User: The target is a type II toxin-antitoxin system VapC family toxin from bacteria.

Target sequence: MIIDTSAIVAIVKGEPDAEALLVTMRDAESLRMPTPNALELSIVLGPGRLDRLMDLLQQLGIRLIDFTHQHLLVAQHAHATYGRGSGSKAKLDFGDCMVYALAKVLDEPLLFKGDDFAHTDITPAR

Starting nanobody, numbered sequentially along the chain: QVQLQESGGGLVQPGGSLRLSCAASGTGSGLIYMGWYRQAPGKERELVASIVSGVWINYAESVEGRFTISRDNVKNTLYLQMNSLKPEDTAMYYCRDRWTGSWGQGTQVTVSS

Folding the sequences together gives this model.
Amino acid sequence: MIIDTSAIVAIVKGEPDAEALLVTMRDAESLRMPTPNALELSIVLGPGRLDRLMDLLQQLGIRLIDFTHQHLLVAQHAHATYGRGSGSKAKLDFGDCMVYALAKVLDEPLLFKGDDFAHTDITPAR
Amino acid sequence: QVQLQESGGGLVQPGGSLRLSCAASGTGSGLIYMGWYRQAPGKERELVASIVSGVWINYAESVEGRFTISRDNVKNTLYLQMNSLKPEDTAMYYCRDRWTGSWGQGTQVTVSS
């Protein structure tokens, strides 16, 4: 299962569906996130808590996966197809394209919050 | 299999204070995702406060500034400090491990003159 930053932000900020996200993550065989999306998460949650964020990802069992040239090619295509200005309802941003790429390369479902990925060919984890 | 035991509830006058404790035992995530919930008679159970990894804290608007959630990693215990208590805070208070989904048995808090 690939984890988007939106799922972690929802958990940390105590949003209404945080508990459903946690149950989905607990029941998964594996949890993975691309390394650039971990950086995005540190920016969103504030850099003064970096060691706590890394502890959280480890305690959740989230494995960080290096973002490769193969992932880049997939992410570029995703942005052309689903990005802002593509005409797609998905309107994938910078971070979205990278997590999309890992989910496509590994052929795994994506855990996210919101509608951005709902208009793509990604399999939702929930 | 986390086991949770709340304590520290009781009867208190308006404006008073109580400190609830939740002792955790058994296997678990090390209290990564903990919350305090409450249920007043005839109401739905509601999240009062949550703590993620000991540092990301959220409060319900109705208790913000009056209640403080904290964790003691050495004692494996979650706390809820309740100050400036009001009659509307009267409820059964529950500790929850949000990772395992486990609930404590609850502790009653009653605020009346």
């Amino acid at each position: 299962m690939i984890i988007d930053t939106s799922a972690i932000v929802a958990i940390v900020k105590g949003e209404p569906d945080a508990e459903a996200l946690l149950v989905t993550m607990r029941d998964a065989e594996s949890l993975r996130m691309p390394t650039p999306n971990a950086l995005e998460l540190s920016i969103v949650l504030g850099p003064g808590r970096l060691d706590r964020l890394m502890d959280l990802l480890q305690q959740l069992g989230i494995r960080l996966i290096d973002f490769t040239h193969q992932h880049l090619l997939v992410a570029q295509h995703a942005h052309a197809t689903y990005g802002r200005g593509s005409g797609s309802k998905a309107k994938l941003d910078f971070g979205d394209c990278m997590v999309y790429a890992l989910a496509k390369v590994l052929d795994e479902p994506l855990l996210f919050k919101g509608d951005d990925f709902a208009h793509t060919d990604i399999t939702p984890a929930r | 299999q986390v086991q949770l035991q709340e304590s520290g509830g009781g009867l208190v006058q308006p404006g008073g204070s109580l400190r609830l404790s939740c002792a955790a035992s058994g296997t678990g995530s090390g209290l990564i995702y903990m919350g305090w919930y409450r249920q007043a008679p005839g109401k739905e159970r509601e999240l009062v406060a949550s703590i993620v990894s000991g540092v990301w804290i959220n409060y319900a608007e109705s208790v913000e500034g009056r209640f403080t959630i904290s964790r003691d990693n050495v004692k494996n215990t979650l706390y809820l400090q309740m100050n400036s208590l009001k009659p509307e805070d009267t409820a059964m208070y529950y500790c929850r491990d949000r990772w395992t989904g486990s609930w404590g048995q609850g502790t009653q808090v009653t605020v009346s003159s």

Model: Every structure and binding verdict here is a prediction from a modeled interface, not a measurement.

User: Is the nanobody with p.Val52Phe and p.Ser53Asn predicted to be the better binder?

Model: No, predicted worse, so the starting design remains the baseline. In CDR2, Val52 rests against the target's Val12 and Leu56, and Ser53 also touches Leu56. The variant has no reliable placement. Larger side chains may crowd this hydrophobic patch, but either swap could be responsible.

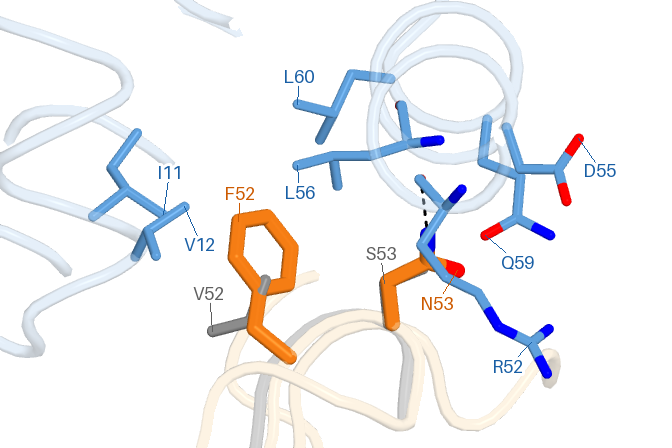
Close-up of p.Val52Phe and p.Ser53Asn near target Val12 and Leu56, with old side chains gray, new ones orange and target residues blue. These views use one predicted model apiece and draw its polar contacts as dashes; the text goes by what most predictions agree on, which may be fewer bonds.

User: What's the predicted effect of p.Trp56Phe with p.Arg98Met on binding?

Model: Negative. Trp56 of CDR2 spreads across the target's Val12, Leu45, Arg49, Arg52, Leu53 and Leu56, while Arg98 of CDR3 only brushes target Ala18, Glu19 and Leu22. The variant's position is uncertain, though a smaller ring might cover that broad surface less well.

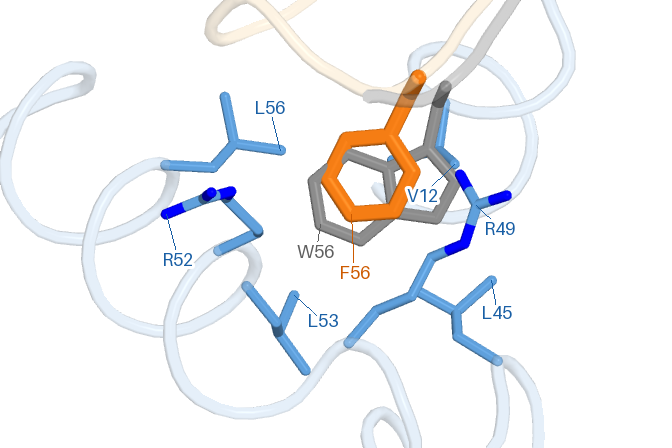
p.Trp56Phe beside target Val12, Leu45, Leu53 and Leu56.

User: With p.Val55Tyr and p.Arg98Met, should the nanobody bind less or more avidly than the baseline?

Model: More avidly, by prediction, and this becomes the baseline. In CDR2, Val55 lies against target Arg52 and makes a backbone hydrogen bond to target Arg49. Tyr55 keeps only the Arg52 contact, where a flat ring may suit the long side chain. Met98 merely grazes target Glu19. Elsewhere, the binder's Val52 picks up target Ile11, and its Trp99 leaves target Met25. These contacts don't clearly explain the gain, and neither swap is isolated.

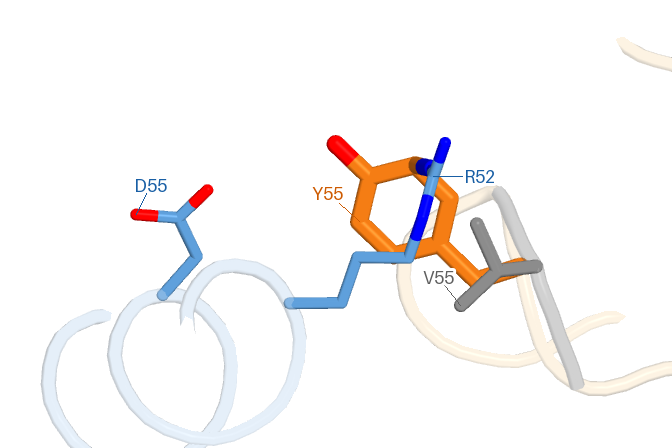
p.Val55Tyr beside target Arg52 and Asp55.

User: Suppose the next step brings in p.Trp56Tyr and p.Gly101Leu. Would that be an upgrade?

Model: No, the prediction is more of a wash, and the baseline stays. Tyr56 holds the target's Val12, Leu45 and Leu56 but lets go of Arg52 and Leu53. In CDR3, Leu101 reaches target Glu19 and Val23, where glycine had no lasting contact. The binder's Tyr55 now touches and hydrogen-bonds to target Asp55, while its Val52 loses target Ile11. Gains and losses may cancel.

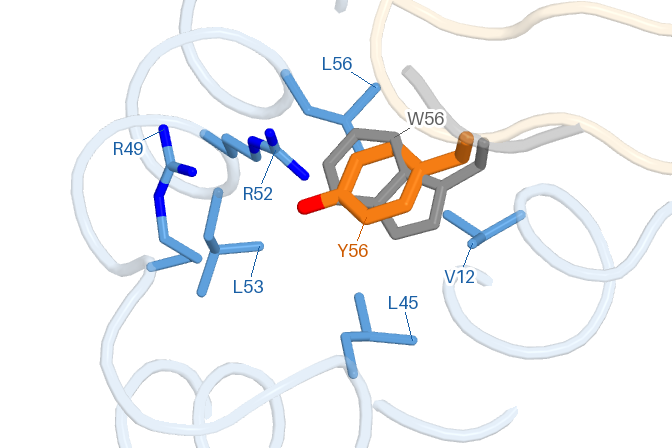
p.Trp56Tyr beside target Val12, Leu45 and Leu56.

User: Is the variant with p.Ser53Asp and p.Tyr55Met predicted to bind better?

Model: No, predicted far worse, with no dependable pose. In the baseline, Ser53 touches target Leu56 and hydrogen-bonds to target Gln59, and Tyr55 leans on target Arg52. Aspartate would put a charge beside a leucine and near the target's acidic Asp55, while methionine removes the ring. Either could be costly.

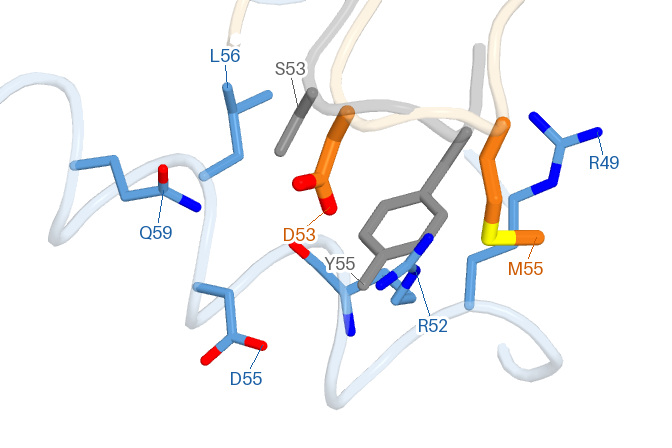
p.Ser53Asp and p.Tyr55Met near target Arg52, Asp55, Leu56 and Gln59.

User: What do p.Tyr55Asp and p.Asn58Phe do to predicted binding?

Model: Negative, and strongly so. Besides giving up the ring against target Arg52, this removes Asn58 of CDR2, which hydrogen-bonds to the backbone of target Val12 and touches target Lys13. Phenylalanine's side chain cannot make that bond. Aspartate might seem a natural partner for arginine, but no convincing complex emerges to support that.

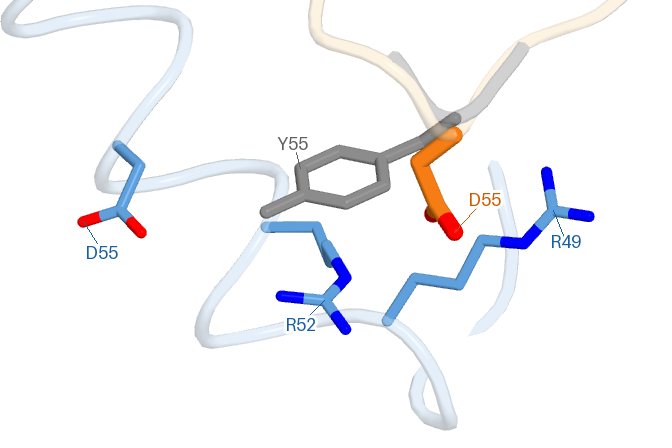
p.Tyr55Asp near target Arg49, Arg52 and Asp55.

User: Would p.Tyr55Gly with p.Trp56Phe bind less or more avidly?

Model: Less avidly, the prediction says. Both residues normally touch target Arg52, and Trp56 also covers the neighboring target leucines. The new contacts are unresolved, but shrinking both side chains plausibly removes packing, and glycine may loosen the loop.

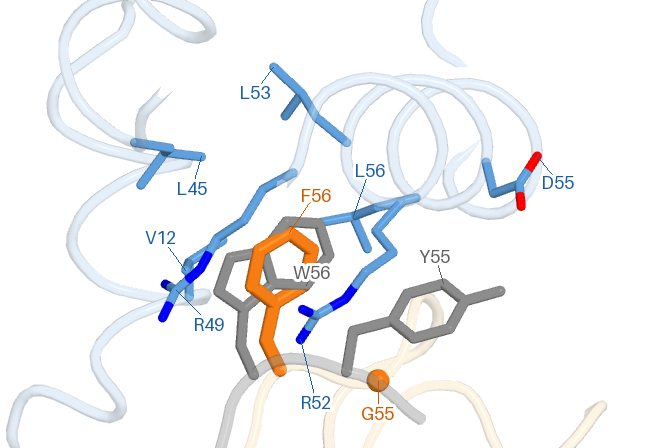
p.Tyr55Gly and p.Trp56Phe near target Arg52, Leu53 and Leu56.

User: Would swapping in p.Tyr33Asn and p.Tyr55Ser be an upgrade?

Model: No, a large predicted downgrade. Tyr33 of CDR1 sits against the target's Ala18 and Leu22, and Tyr55 against its Arg52. The variant finds no clear docking position. Small polar side chains probably cannot replace the surface these rings bury.

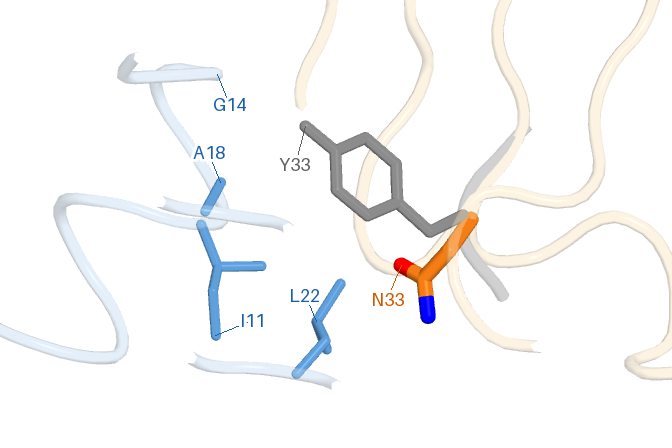
p.Tyr33Asn near target Ala18 and Leu22, with the variant laid onto the earlier design's pose.

User: Do p.Trp56Met and p.Arg96Lys make a better predicted binder?

Model: No, a far worse one, whose placement is uncertain. Methionine is hydrophobic but lacks the broad face that Trp56 presents to the target's Val12 and leucines. Arg96 of CDR3 forms a salt bridge with target Glu19, and lysine keeps the charge but changes the reach and geometry. The cost can't be divided between them.

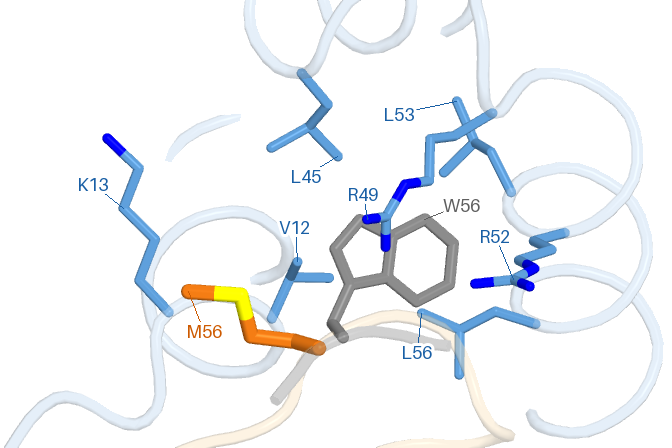
p.Trp56Met beside target Val12, Leu45, Leu53 and Leu56.

User: What's the predicted effect of p.Asn58His alone?

Model: Neutral, so the baseline keeps Asn58. The hydrogen bond moves from the backbone of target Val12 to that of Lys13. Histidine still touches target Lys13 and adds Gly14, in the adjoining target loop. It looks like an exchange of one backbone bond for another.

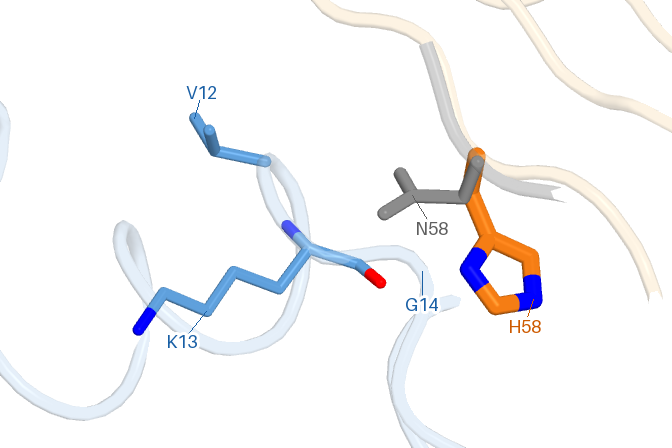
p.Asn58His beside target Val12, Lys13 and Gly14.

User: Is a variant with p.Ser53Tyr and p.Tyr55His expected to bind less or more avidly?

Model: Less avidly, and its modeled pose is unreliable. Tyrosine may be too bulky where Ser53 meets the target's Leu56 and Gln59, and histidine offers target Arg52 a smaller, more polar ring than Tyr55 does.

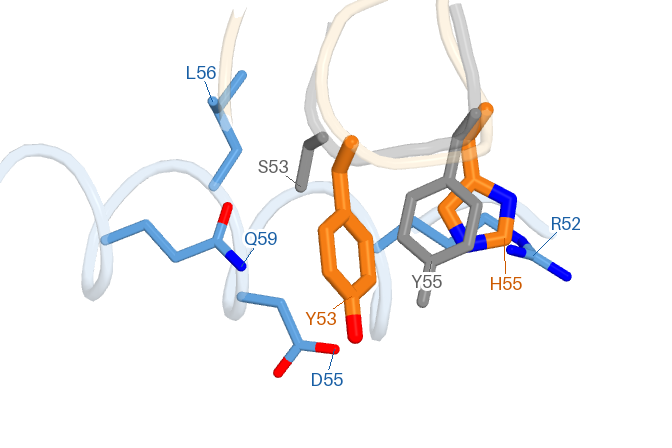
p.Ser53Tyr and p.Tyr55His near target Arg52, Leu56 and Gln59, with the variant laid onto the earlier design's pose.

User: Suppose p.Tyr55Ala goes in with p.Trp56Phe. An upgrade?

Model: No, a predicted downgrade, again without a settled pose. Alanine is less flexible than glycine, yet the verdict matches that earlier pairing. Lost packing against target Arg52 and the nearby leucines therefore seems likelier than loop flexibility alone.

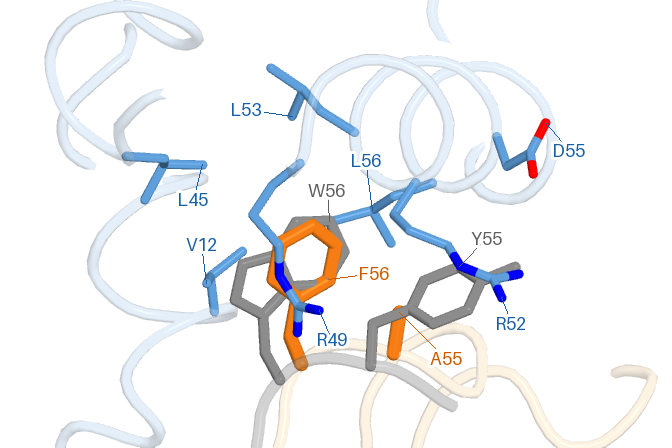
p.Tyr55Ala and p.Trp56Phe near target Arg52, Leu53 and Leu56.

User: Is p.Trp56Phe with p.Trp99Phe predicted to be better?

Model: No, predicted worse, with no trustworthy placement. Trp99 of CDR3 lies against the target's Leu22, Arg26 and Leu60 and makes a backbone hydrogen bond to Arg26. Smaller rings could thin the packing from both loops. Every variant with Phe56 so far has lost ground, though always alongside another swap.

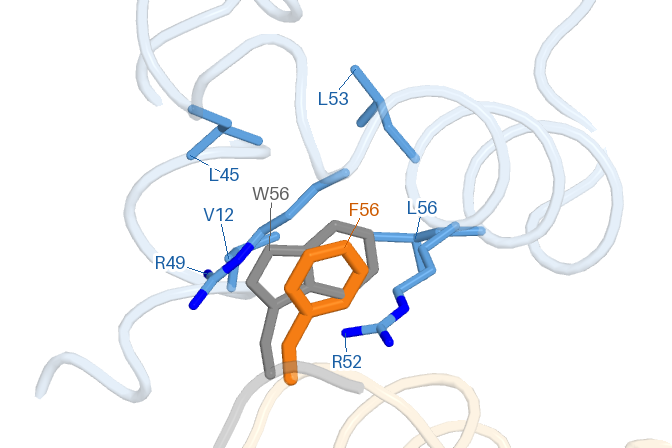
p.Trp56Phe near target Val12, Leu45, Arg52 and Leu56.

User: And the predicted effect of p.Ser53Lys with p.Asn58Phe?

Model: Negative, by a wide margin. Lysine puts a long, charged side chain where serine fits against target Leu56 and bonds to Gln59. Phenylalanine again forfeits the bond to the backbone of target Val12. With the complex unresolved, both remain suspects.

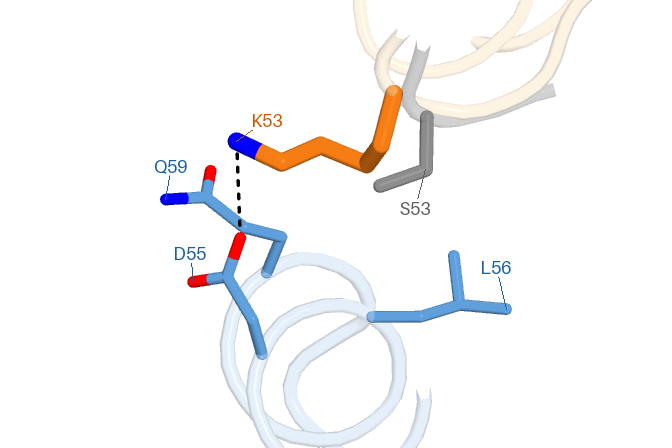
p.Ser53Lys near target Asp55, Leu56 and Gln59.

User: Does p.Tyr55Gln by itself bind less or more avidly than the baseline?

Model: Less avidly, as predicted. No firm pose replaces the one with tyrosine against target Arg52. This step isolates the position, and suggests that a flexible polar side chain is a poor substitute for the ring.

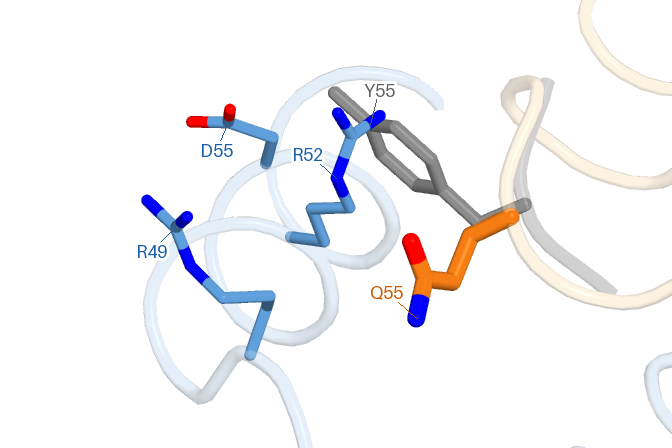
p.Tyr55Gln near target Arg49, Arg52 and Asp55.

User: Would p.Tyr33Phe together with p.Trp56Tyr be an upgrade?

Model: Yes, a large predicted upgrade, and the new baseline. Tyr33 touches the target's Ala18 and Leu22, whereas Phe33 keeps Leu22 and reaches Leu56, Gln59 and Leu60. Shedding the hydroxyl may let the ring settle among those leucines. Tyr56 covers less than tryptophan, retaining target Val12 and Leu56. The binder's framework Tyr37 gains a hydrogen bond to target Glu19, and its Tyr55 touches and bonds to target Asp55. Tyr56 was a wash when paired with Leu101, which hints at Phe33, but the gain belongs to the pair.

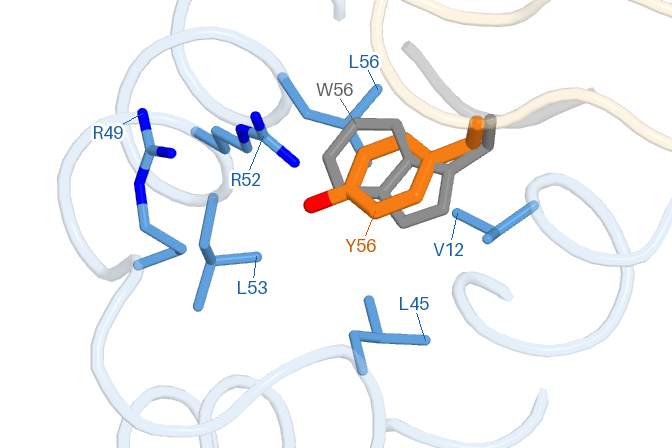
p.Trp56Tyr beside target Val12 and Leu56.

User: Are p.Ile32Pro and p.Phe33Gln predicted to improve on that?

Model: No, predicted far worse. In CDR1, Pro32 touches target Gln59 just as isoleucine does. Gln33, however, loses target Leu22 and only skims Leu56, Gln59 and Leu60. The binder's Met98 loses target Glu19, while its Tyr56 gains a hydrogen bond to the backbone of target Leu53. Lost hydrophobic packing is the likeliest cause, though proline may also strain the loop.

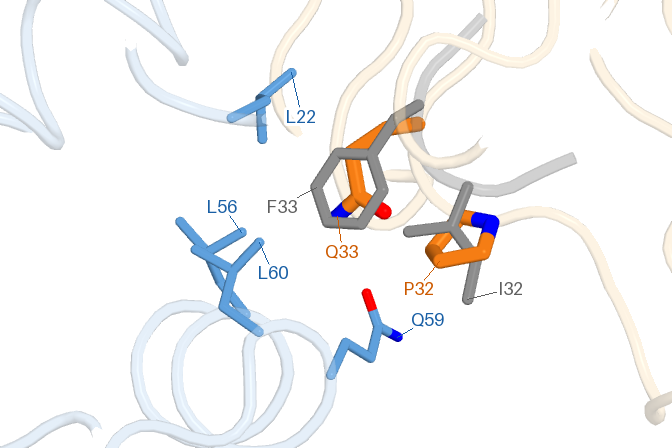
p.Ile32Pro and p.Phe33Gln near target Leu22, Leu56, Gln59 and Leu60.

User: What's the predicted effect of p.Asn58His on the present baseline?

Model: Positive, so it is carried forward. As before, histidine trades the backbone bond to target Val12 for one to Lys13 and adds contact with Gly14. This time the binder's Tyr56 also bonds to the backbone of target Leu53, something the Trp56 design did not gain. That may explain why a previously neutral swap now helps.

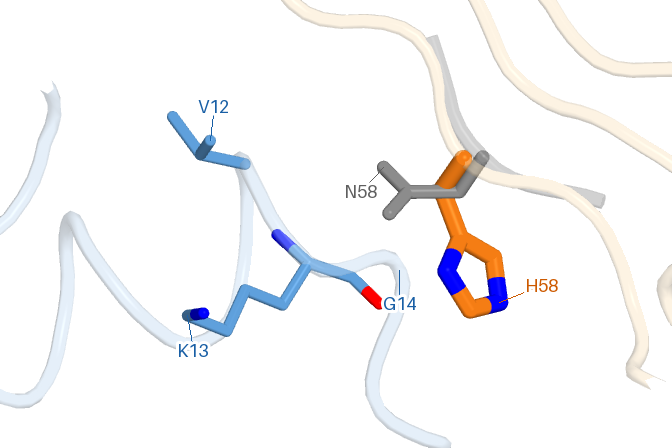
p.Asn58His next to target Val12, Lys13 and Gly14.

User: Which design is best overall?

Model: That last one, carrying p.Tyr33Phe, p.Val55Tyr, p.Trp56Tyr, p.Asn58His and p.Arg98Met. It is predicted to bind far better than the starting design, with a confidently modeled interface.

Final sequence: QVQLQESGGGLVQPGGSLRLSCAASGTGSGLIFMGWYRQAPGKERELVASIVSGYYIHYAESVEGRFTISRDNVKNTLYLQMNSLKPEDTAMYYCRDMWTGSWGQGTQVTVSS

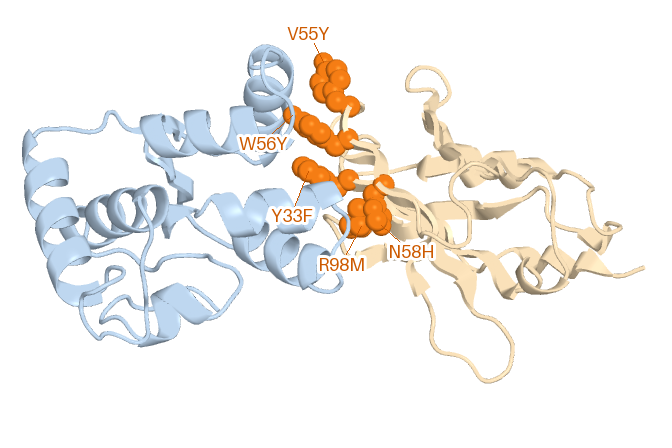
The whole final complex, with the target pale blue, the binder pale orange and side chains that differ from the start as orange spheres.

User: What does this target want from a binder?

Model: The predictions favor aromatic side chains on its hydrophobic helical surface. The binder's Phe33 meets target Leu22, Leu56 and Leu60, and its Trp99 meets target Leu22 and Arg26. Tyrosines add hydrogen bonds to their packing: binder Tyr55 lies on target Arg52 and bonds to Asp55, while binder Tyr56 covers target Val12, Leu45 and Leu56 and bonds to the Leu53 backbone.

Around them, the predictions favor compact residues at binder positions 52 and 53, with valine against target Ile11 and serine bonding to target Gln59. Binder position 58 suits a hydrogen-bonding side chain, best histidine in the final setting. Target Glu19 takes a salt bridge from the binder's Arg96, a hydrogen bond from its Tyr37 and packing from its Met98.

They disfavor asparagine or glutamine at binder position 33, bulk or charge at 53, giving up tyrosine at 55, phenylalanine or methionine at 56, and phenylalanine at 58. Most of those warnings come from paired swaps with uncertain poses, so they are provisional.